# Designing an antibody Fv against peptidyl-prolyl cis-trans isomerase C

Target sequence: MVPMLLGWHGDDSMAIRRAHASHILLRQKSDAVRILSEIQEAKKPLKVFEKAAKKHSKCPSGQRGGDLGWFHERQMAREFSAACFEQPLKEVDRFVKTEFGYHLIWVHERDE

Starting Fv, numbered sequentially along each chain: VH: EVQLVESGGGLVKPGGSLKLSCTASGFTFSNKRMSWVRQTPEKRLEWVAFIRPDAKDKYYPDTVKGRFTISRDNAENTLYLQMSSLKSEDTAIYYCARNLVTAFAYWGLGTTLTVSS VL: DIQMTQSPSSLSASLGGRVTITCKASQDLDEPLAWYQHKPGKGPRLLIHYIDSLLPGIPSRFSGSGSGRDYSFSISNLEPEDVATYYCLQSYRGFSFGAGTKLELK

Co-folded model of the target and the binder:
């Protein structure tokens, strides 16, 4: 059985990008804005992020401080994946809206 | 309390150079995004530079790109704006600002640059 | 480059009244739209970000709304301290301010 990767053969790279990221999934914009502000105001933003994930995230990963582990760019919603490969490492500068709600994303590492 | 204190403004002739400084206190400067924003004599507000915490990503509008350089010294809690090839249109009050989310949430009182012959 | 067209450039209203200021973007924005109050001798004050989210300590008589390209900012129950110039800011792509609206009391 031969898998087909349509659209891949025109690229300068054959590698699929991967990221290690954490996220907080929220239902309401007001929560996303408030928690994002708290993370950005914090002396230790990652610790505040992880505590907020455990307390507020609507994703099961919240129990792990929001940690999703490593994933490749095609495993997540389009908007989420785009943000993971476009935003700076170890910083949350905006929320990302998907069909699941509002995401605050912390990218630990990228393998591009 | 968050404090941002700008300095280094003055009177400069067209084509000249000047470096502005901003000293930050009351927060952890080294992991915050920072900006310079100016107010023209016509009372327009214009963003002029943005820098991420590690100083690797810097952004400018086309009006100042190539002439202005933002930089930071995280050990000294200081933000800089190096300006060169100054024009009369650069006359403004220059504010140091700390970004929150995407907006500019904390501002200094500003330092005035006048570019005049 | 996203241009923000703010109107009116100035307005005058009575104490206790209501005013509305608008900003129109040259392209659709995706949420990061803010409103500032600026008084002489001080740095601008962020009132609202993400269209309608008030910053801590900002009175509820300030409000924001809008979507796409069209955004509005309102002050109800005008007080003397509301005399200022007001600006919108988009931060979706780069940063662009509206030209400002000078508010005076009658």
């Amino acid at each position: 059985m031969v898998p087909m990767l349509l659209g891949w053969h025109g690229d300068d790279s054959m590698a699929i990008r991967r990221a290690h990221a954490s996220h907080i999934l929220l239902r309401q914009k007001s929560d996303a804005v408030r928690i994002l502000s708290e993370i950005q105001e914090a002396k230790k933003p990652l610790k505040v992020f992880e505590k907020a994930a455990k307390k507020h995230s609507k994703c099961p990963s919240g129990q792990r401080g929001g940690d999703l582990g490593w994933f490749h760019e095609r495993q997540m919603a389009r908007e989420f994946s785009a943000a993971c490969f476009e935003q700076p490492l170890k910083e949350v500068d905006r929320f990302v809206k998907t069909e699941f709600g509002y995401h605050l994303i912390w990218v630990h590492e990228r393998d591009e | 309390e968050v404090q941002l204190v700008e300095s280094g403004g003055g009177l400069v002739k067209p084509g000249g150079s000047l470096k502005l400084s901003c000293t930050a206190s009351g927060f952890t400067f080294s992991n915050k995004r920072m900006s310079w924003v100016r107010q023209t004599p016509e009372k327009r507000l214009e963003w002029v530079a943005f820098i991420r915490p590690d100083a690797k990503d810097k952004y400018y509008p086309d009006t100042v790109k190539g002439r202005f350089t933002i930089s930071r010294d995280n050990a000294e809690n200081t933000l800089y704006l190096q300006m060169s090839s100054l024009k009369s249109e650069d006359t403004a009050i220059y504010y140091c600002a700390r970004n929150l989310v995407t907006a500019f949430a904390y501002w200094g009182l500003g330092t005035t640059l006048t570019v005049s012959s | 480059d996203i241009q923000m067209t703010q109107s009116p450039s100035s307005l005058s209203a009575s104490l206790g009244g209501r005013v509305t200021i608008t900003c129109k973007a040259s392209q659709d924005l995706d949420e990061p739209l803010a409103w500032y109050q600026h008084k002489p001798g001080k740095g601008p004050r962020l009132l609202i970000h993400y269209i309608d989210s008030l910053l801590p300590g900002i009175p509820s008589r300030f409000s924001g709304s809008g979507s796409g390209r069209d955004y509005s900012f309102s002050i109800s129950n005008l007080e003397p301290e509301d005399v200022a110039t007001y600006y919108c800011l988009q931060s979706y792509r780069g940063f662009s301010f509206g030209a400002g609206t000078k508010l005076e009391l009658k």

All structures and binding effects described here come from computation and have not been measured in a laboratory.

## CDR-L1, CDR-H1 and CDR-L2

Step 1. The starting Fv, the first parent sequence, has no reliable modelled pose, so its contacts are unknown. What does VL P32->Y in CDR-L1 do?

Prediction: The replacement is predicted to weaken binding and is dropped. Tyrosine adds bulk and frees the backbone, but the pose remains uncertain and offers no explanation.

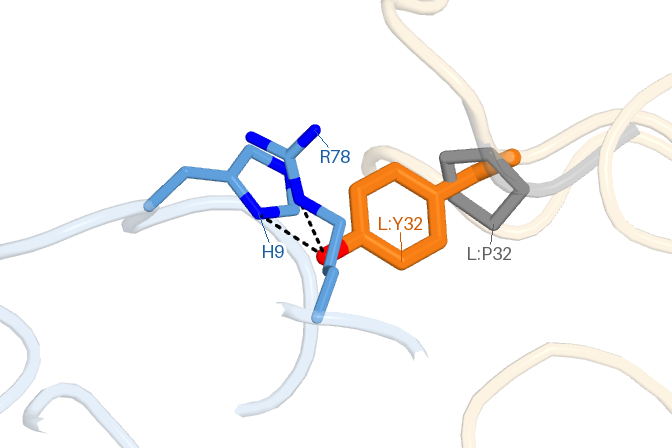
VL P32->Y near target H9 and R78, with the old binder laid onto the new pose; the old side chain is gray, the new one orange and the target's residues blue. Only one of the repeated predictions is pictured each time, with dashes for its possible hydrogen bonds; the text goes by what most predictions agree on, which may be fewer bonds.

Step 2. VL E31, in the same loop, likewise has no known partner. What follows from VL E31->N?

Prediction: Weaker binding is expected, and glutamate stays. Losing the negative charge may matter, though without a dependable pose that is a guess.

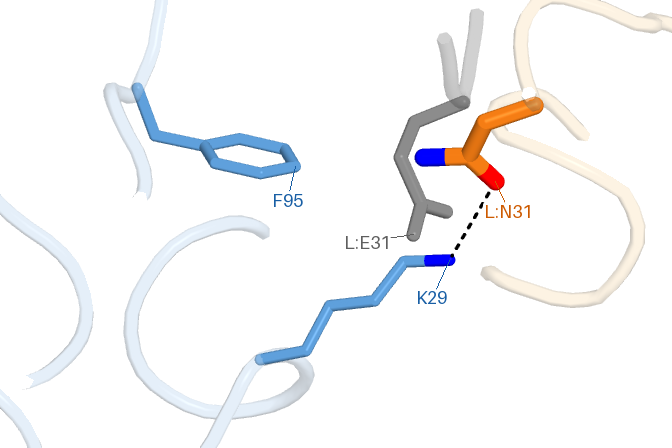
VL E31->N with target K29 and F95.

Step 3. No contacts can yet be assigned to VH R33 in CDR-H1. How does VH R33->K fare?

Prediction: Lysine is predicted to weaken binding and is not kept. It preserves the charge but lacks arginine's broad hydrogen-bonding tip. The still unresolved pose cannot show whether this is the cause.

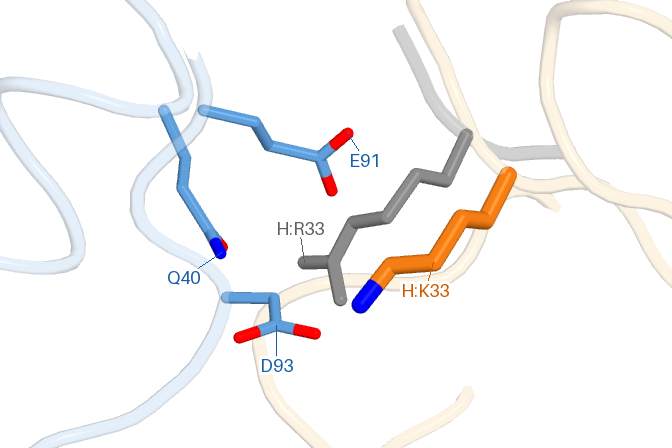
VH R33->K with target Q40, E91 and D93.

Step 4. The partners of VL S53 in CDR-L2 are also unknown. What is the effect of VL S53->H?

Prediction: This replacement is predicted to strengthen binding, and it joins the parent sequence. A credible pose emerges, with VL H53 resting against V33 on a target helix. The ring probably covers nonpolar surface that serine is too small to reach.

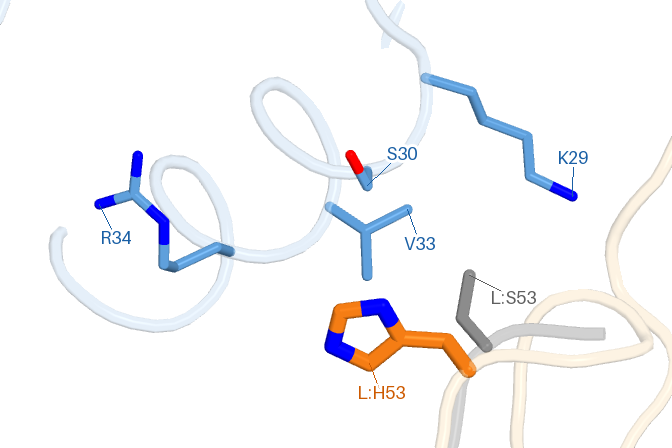
VL S53->H with target K29, S30, V33 and R34.

## CDR-H3 and the surrounding loops

Step 5. In CDR-H3, VH V101 lies against target L36, and its backbone hydrogen-bonds to target Q40. VL E31 forms a salt bridge with target K29. What happens with VH V101->H and VL E31->D together?

Prediction: The pair is predicted to strengthen binding greatly, and both are carried forward. VH H101 keeps the valine's contacts, adds packing on target V33, and hydrogen-bonds to target S37 and the backbone of V33 and S37. VL D31 retains the salt bridge.

Elsewhere, VL Y50 settles against target K29, while VH K32 loses its packing on target Q40 and VH R33 parts from target E91. Histidine plausibly suits this helix because it can both pack and hydrogen-bond, but neither replacement is tested alone.

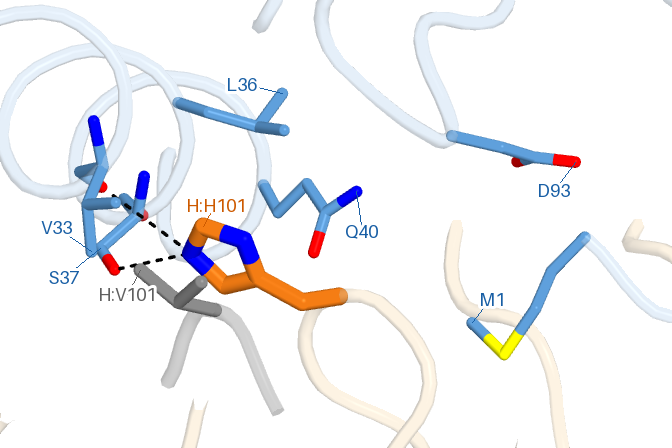
VH V101->H with target M1, V33, L36, S37, Q40 and D93.

Step 6. VH R98 in CDR-H3 makes a salt bridge with target E41 and a hydrogen bond to the backbone of target Q40. What does VH R98->S change?

Prediction: Computed binding stays about the same, so arginine remains. Serine has no lasting contact, and the hydrogen bond to the target A42 backbone passes from VH K32 to VH N31. The arginine's interactions may barely repay the cost of taking charged groups out of water.

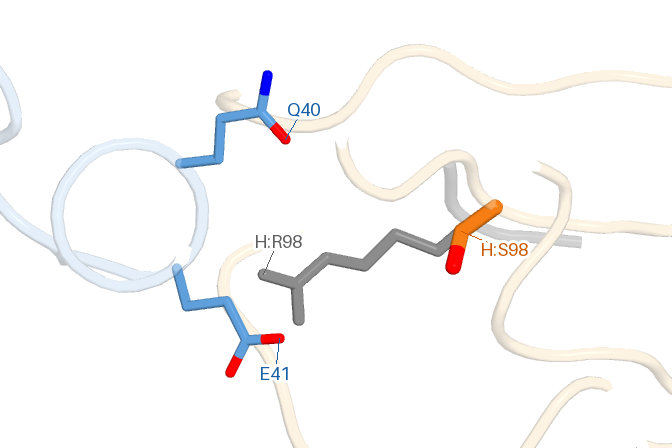
VH R98->S with target Q40 and E41.

Step 7. VH F50 in CDR-H2 has no persistent target contact, whereas VH H101 engages target V33, L36, S37 and Q40. What comes of VH F50->L with VH H101->A?

Prediction: Together they are predicted to weaken binding severely, and both are discarded. The Fv no longer has a reliable pose. Alanine cannot supply the ring's packing or hydrogen bonds, a likely cause, although the loss of VH F50 could also disturb the loops.

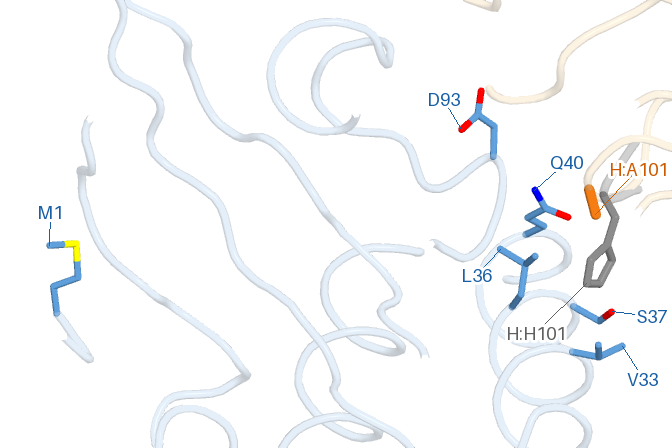
VH H101->A with target M1, V33, L36, S37, Q40 and D93.

Step 8. VH R98 binds target E41 and the Q40 backbone, and framework residue VL H49 only grazes target V33. How do VH R98->N and VL H49->I affect binding?

Prediction: Little change is predicted, and the parent sequence stands. VH N98 makes no stable contact, while VL I49 still just brushes target V33. VH Y106 leaves target E41, and VH N31 leaves target P45.

New hydrogen bonds may compensate: VH N31 to the target A42 backbone, VH K32 to the target Q40 backbone, and the VL Y50 backbone to target K29. As in step 6, VH R98 appears dispensable.

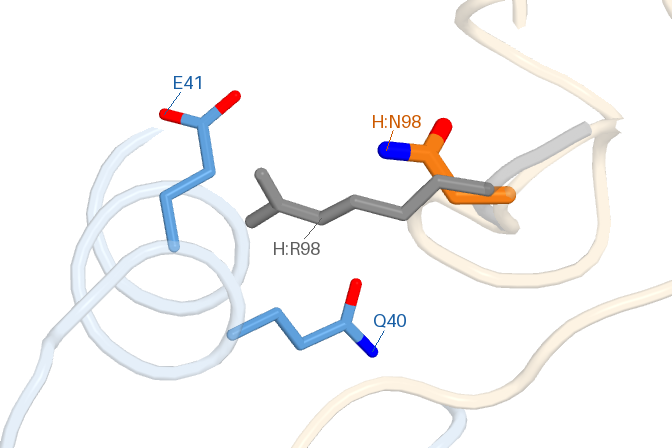
VH R98->N with target Q40 and E41.

Step 9. VL R93 in CDR-L3 has no regular partner on the target. What does VL R93->Y do?

Prediction: It leaves predicted binding essentially unchanged and is not adopted. Tyrosine finds no partner either, which suggests that this position lies outside the working interface.

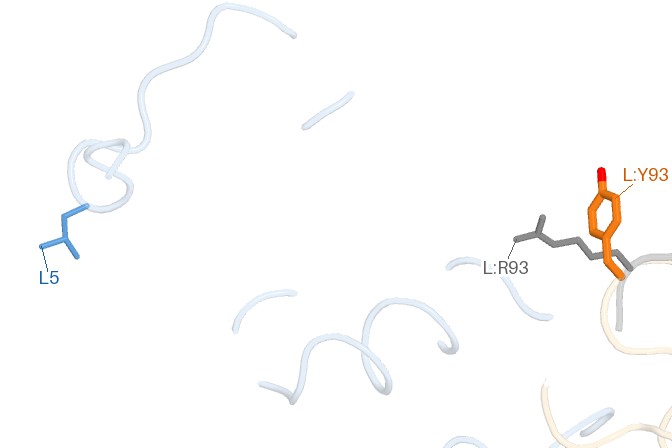
VL R93->Y with target L5.

## CDR-H2 and CDR-H3

Step 10. VH R52 in CDR-H2 lies against target P88 and forms salt bridges with target E91 and D93. VH L100 in CDR-H3 packs against target S37 and E41. What results from VH R52->Y plus VH L100->N?

Prediction: A large weakening of binding is predicted, so neither is kept. The pose becomes uncertain. Tyrosine has no positive charge for the acidic loop residues, and asparagine offers less nonpolar surface to the helix. Either loss could be responsible.

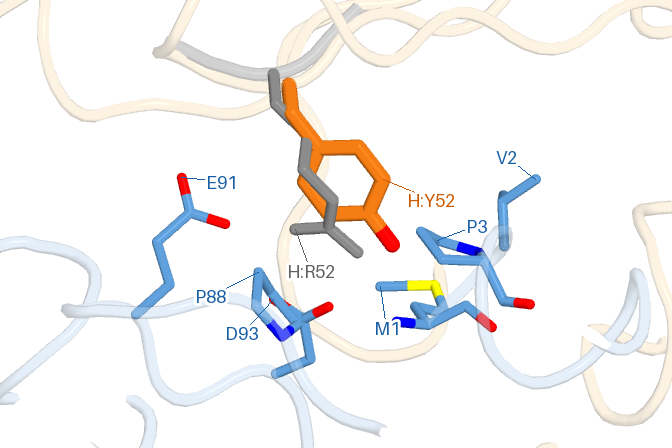
VH R52->Y with target M1, V2, P3, P88, E91 and D93, the variant laid onto the earlier design's pose.

Step 11. VH N99 in CDR-H3 makes no sustained contact with the target. What is the effect of VH N99->L?

Prediction: Leucine is predicted to strengthen binding and enters the parent sequence. It makes no sustained contact either, so the contacts do not explain the gain. It might help hold the loop that presents VH L100 and H101.

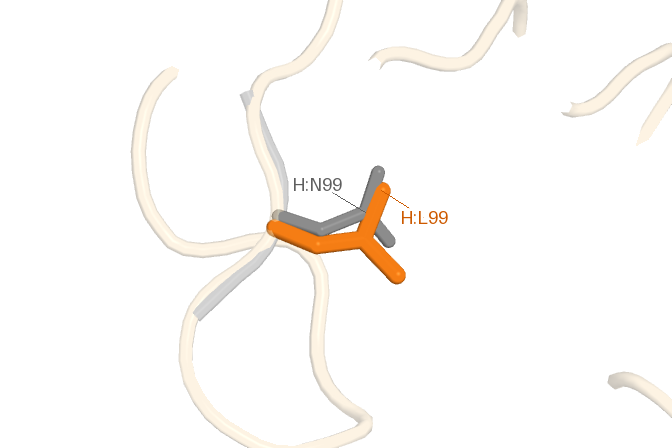
VH N99->L, with no target residue close enough to be drawn.

Step 12. VH K56 in CDR-H2 has no steady partner. VH H101 packs on target V33 and L36 and hydrogen-bonds to target S37, Q40 and the V33 backbone. What happens with VH K56->N and VH H101->N?

Prediction: The combination is predicted to weaken binding sharply and is set aside. VH N56 remains without a partner. VH N101 keeps the contacts with target L36, S37 and Q40 but loses those with V33, even as VL H49 packs on V33 and VH R33 regains its salt bridge with target E91.

As with valine and alanine, the smaller side chain may fail to span this part of the helix. A contribution from VH K56->N cannot be excluded.

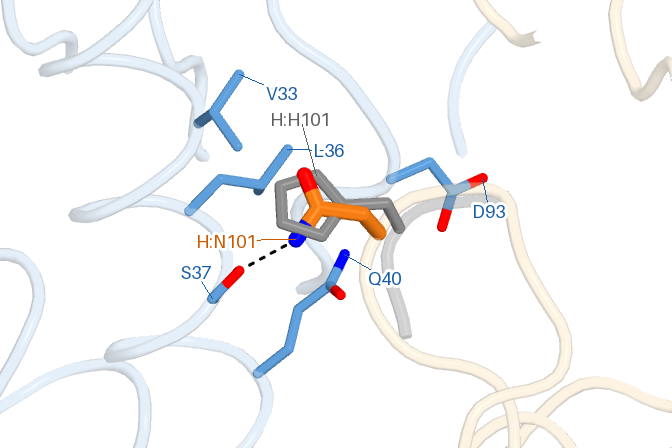
VH H101->N with target V33, L36, S37, Q40 and D93.

## CDR-H2 and the VL loops

Step 13. Neither VH D57 in CDR-H2 nor VL P32 contacts the target consistently. What do VH D57->T and VL P32->Y do together?

Prediction: Binding is expected to remain about level, and the parent sequence is retained. VH T57 has no partner, while VL Y32 now leans on target R94. Tyrosine alone was unfavorable in step 1, so its effect may depend on the rest of the Fv.

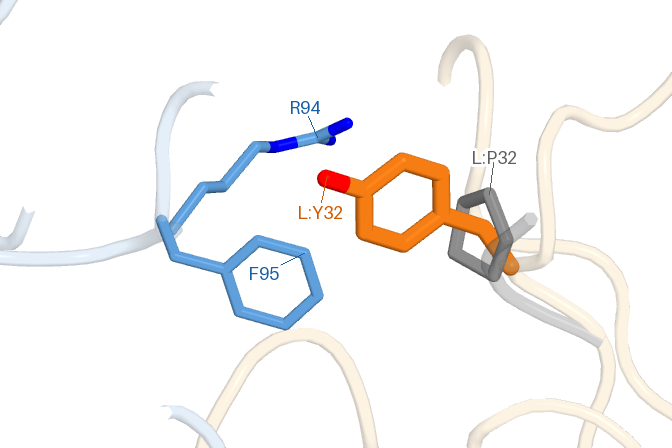
VL P32->Y with target R94 and F95.

Step 14. VH P53 in CDR-H2 rests against target E91. How does VH P53->I fare?

Prediction: The replacement is predicted to weaken binding, so proline stays. Isoleucine still packs on target E91, but VH R33 shifts its packing and salt bridge from target D93 to E91, and VH R98 loses its hydrogen bond to the target Q40 backbone. Proline's rigidity may keep the neighboring side chains aligned.

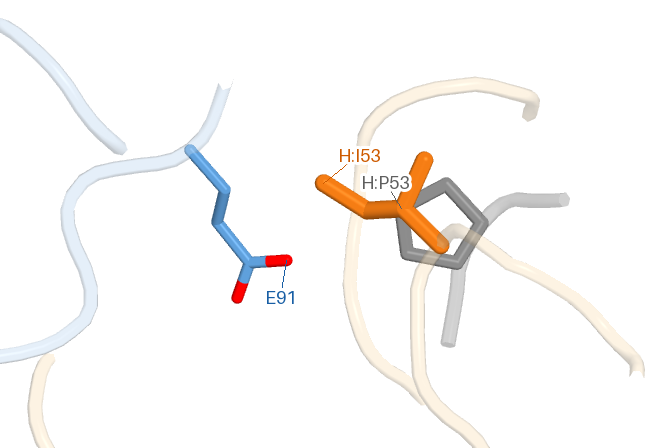
VH P53->I with target E91.

Step 15. VH R52 still packs on target P88 and pairs with target E91 and D93. What follows from VH R52->I alone?

Prediction: Isoleucine is predicted to weaken binding greatly and is rejected. It forms no salt bridges and hardly reaches target P88. VH T28 and N31 also lose their hold on target K43 and P45.

A new salt bridge from VH R33 to target E91 and packing of VH L100 on target Q40 do not make up the loss. This single replacement supports the inference from step 10 that the acidic patch needs a long, positive side chain here.

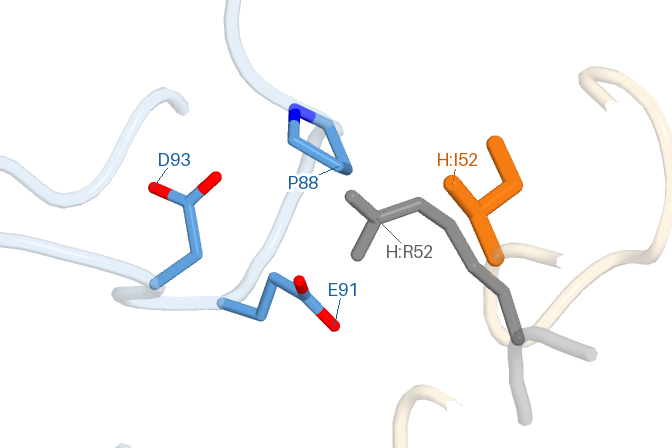
VH R52->I with target P88, E91 and D93.

Step 16. VL Y92 in CDR-L3 has no lasting target contact. What does VL Y92->S change?

Prediction: No appreciable change in binding is predicted, and tyrosine stays. Serine also lacks a partner, so the ring seems to contribute little to recognition.

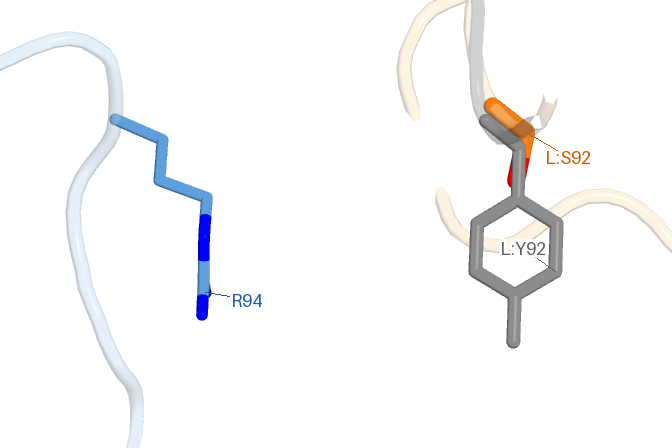
VL Y92->S with target R94.

## What the target wants from a binder

The best design is the parent sequence from step 11, carrying VL S53->H, VL E31->D, VH V101->H and VH N99->L. It has a confidently modelled interface and is predicted to bind far more strongly than the starting Fv.

Final sequence: VH: EVQLVESGGGLVKPGGSLKLSCTASGFTFSNKRMSWVRQTPEKRLEWVAFIRPDAKDKYYPDTVKGRFTISRDNAENTLYLQMSSLKSEDTAIYYCARLLHTAFAYWGLGTTLTVSS VL: DIQMTQSPSSLSASLGGRVTITCKASQDLDDPLAWYQHKPGKGPRLLIHYIDHLLPGIPSRFSGSGSGRDYSFSISNLEPEDVATYYCLQSYRGFSFGAGTKLELK

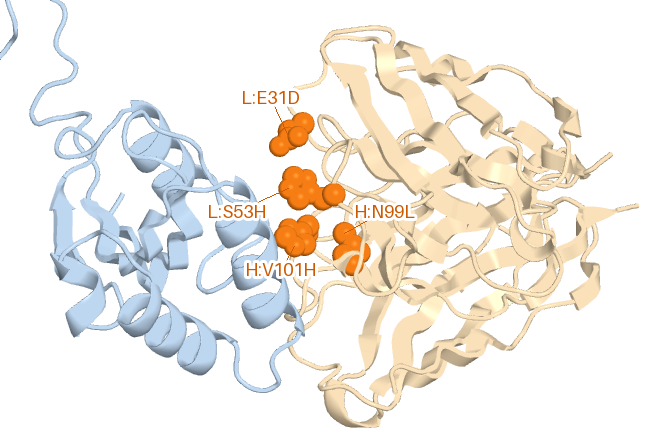
The whole final complex, with the target pale blue, the binder pale orange and the side chains that differ from the start as orange spheres.

Along the target helix from K29 to E41, the predictions favor rings and nonpolar packing combined with hydrogen bonds. VL H53 and Y50 cover target K29 and V33, with VL D31 supplying a negative charge for K29. VH H101 spans target V33 to Q40, and VH L100 lies on target S37 and E41. Histidine appears to suit VH 101, though it was only ever changed alongside another residue. Leucine is favored at VH 99 despite having no steady contact.

At the target's acidic E91 and D93, the predictions favor arginine at VH 52, supported by VH R33 and a rigid VH P53. VH T28, N31 and K32 add contacts along target E41 to P45, while VH R98, VL Y92 and VL R93 appear tolerant of the changes tried.

The predictions argue against removing the charge at VH 52 or VL 31, shrinking VH H101, exchanging VH R33 for lysine, or replacing VH P53 with isoleucine.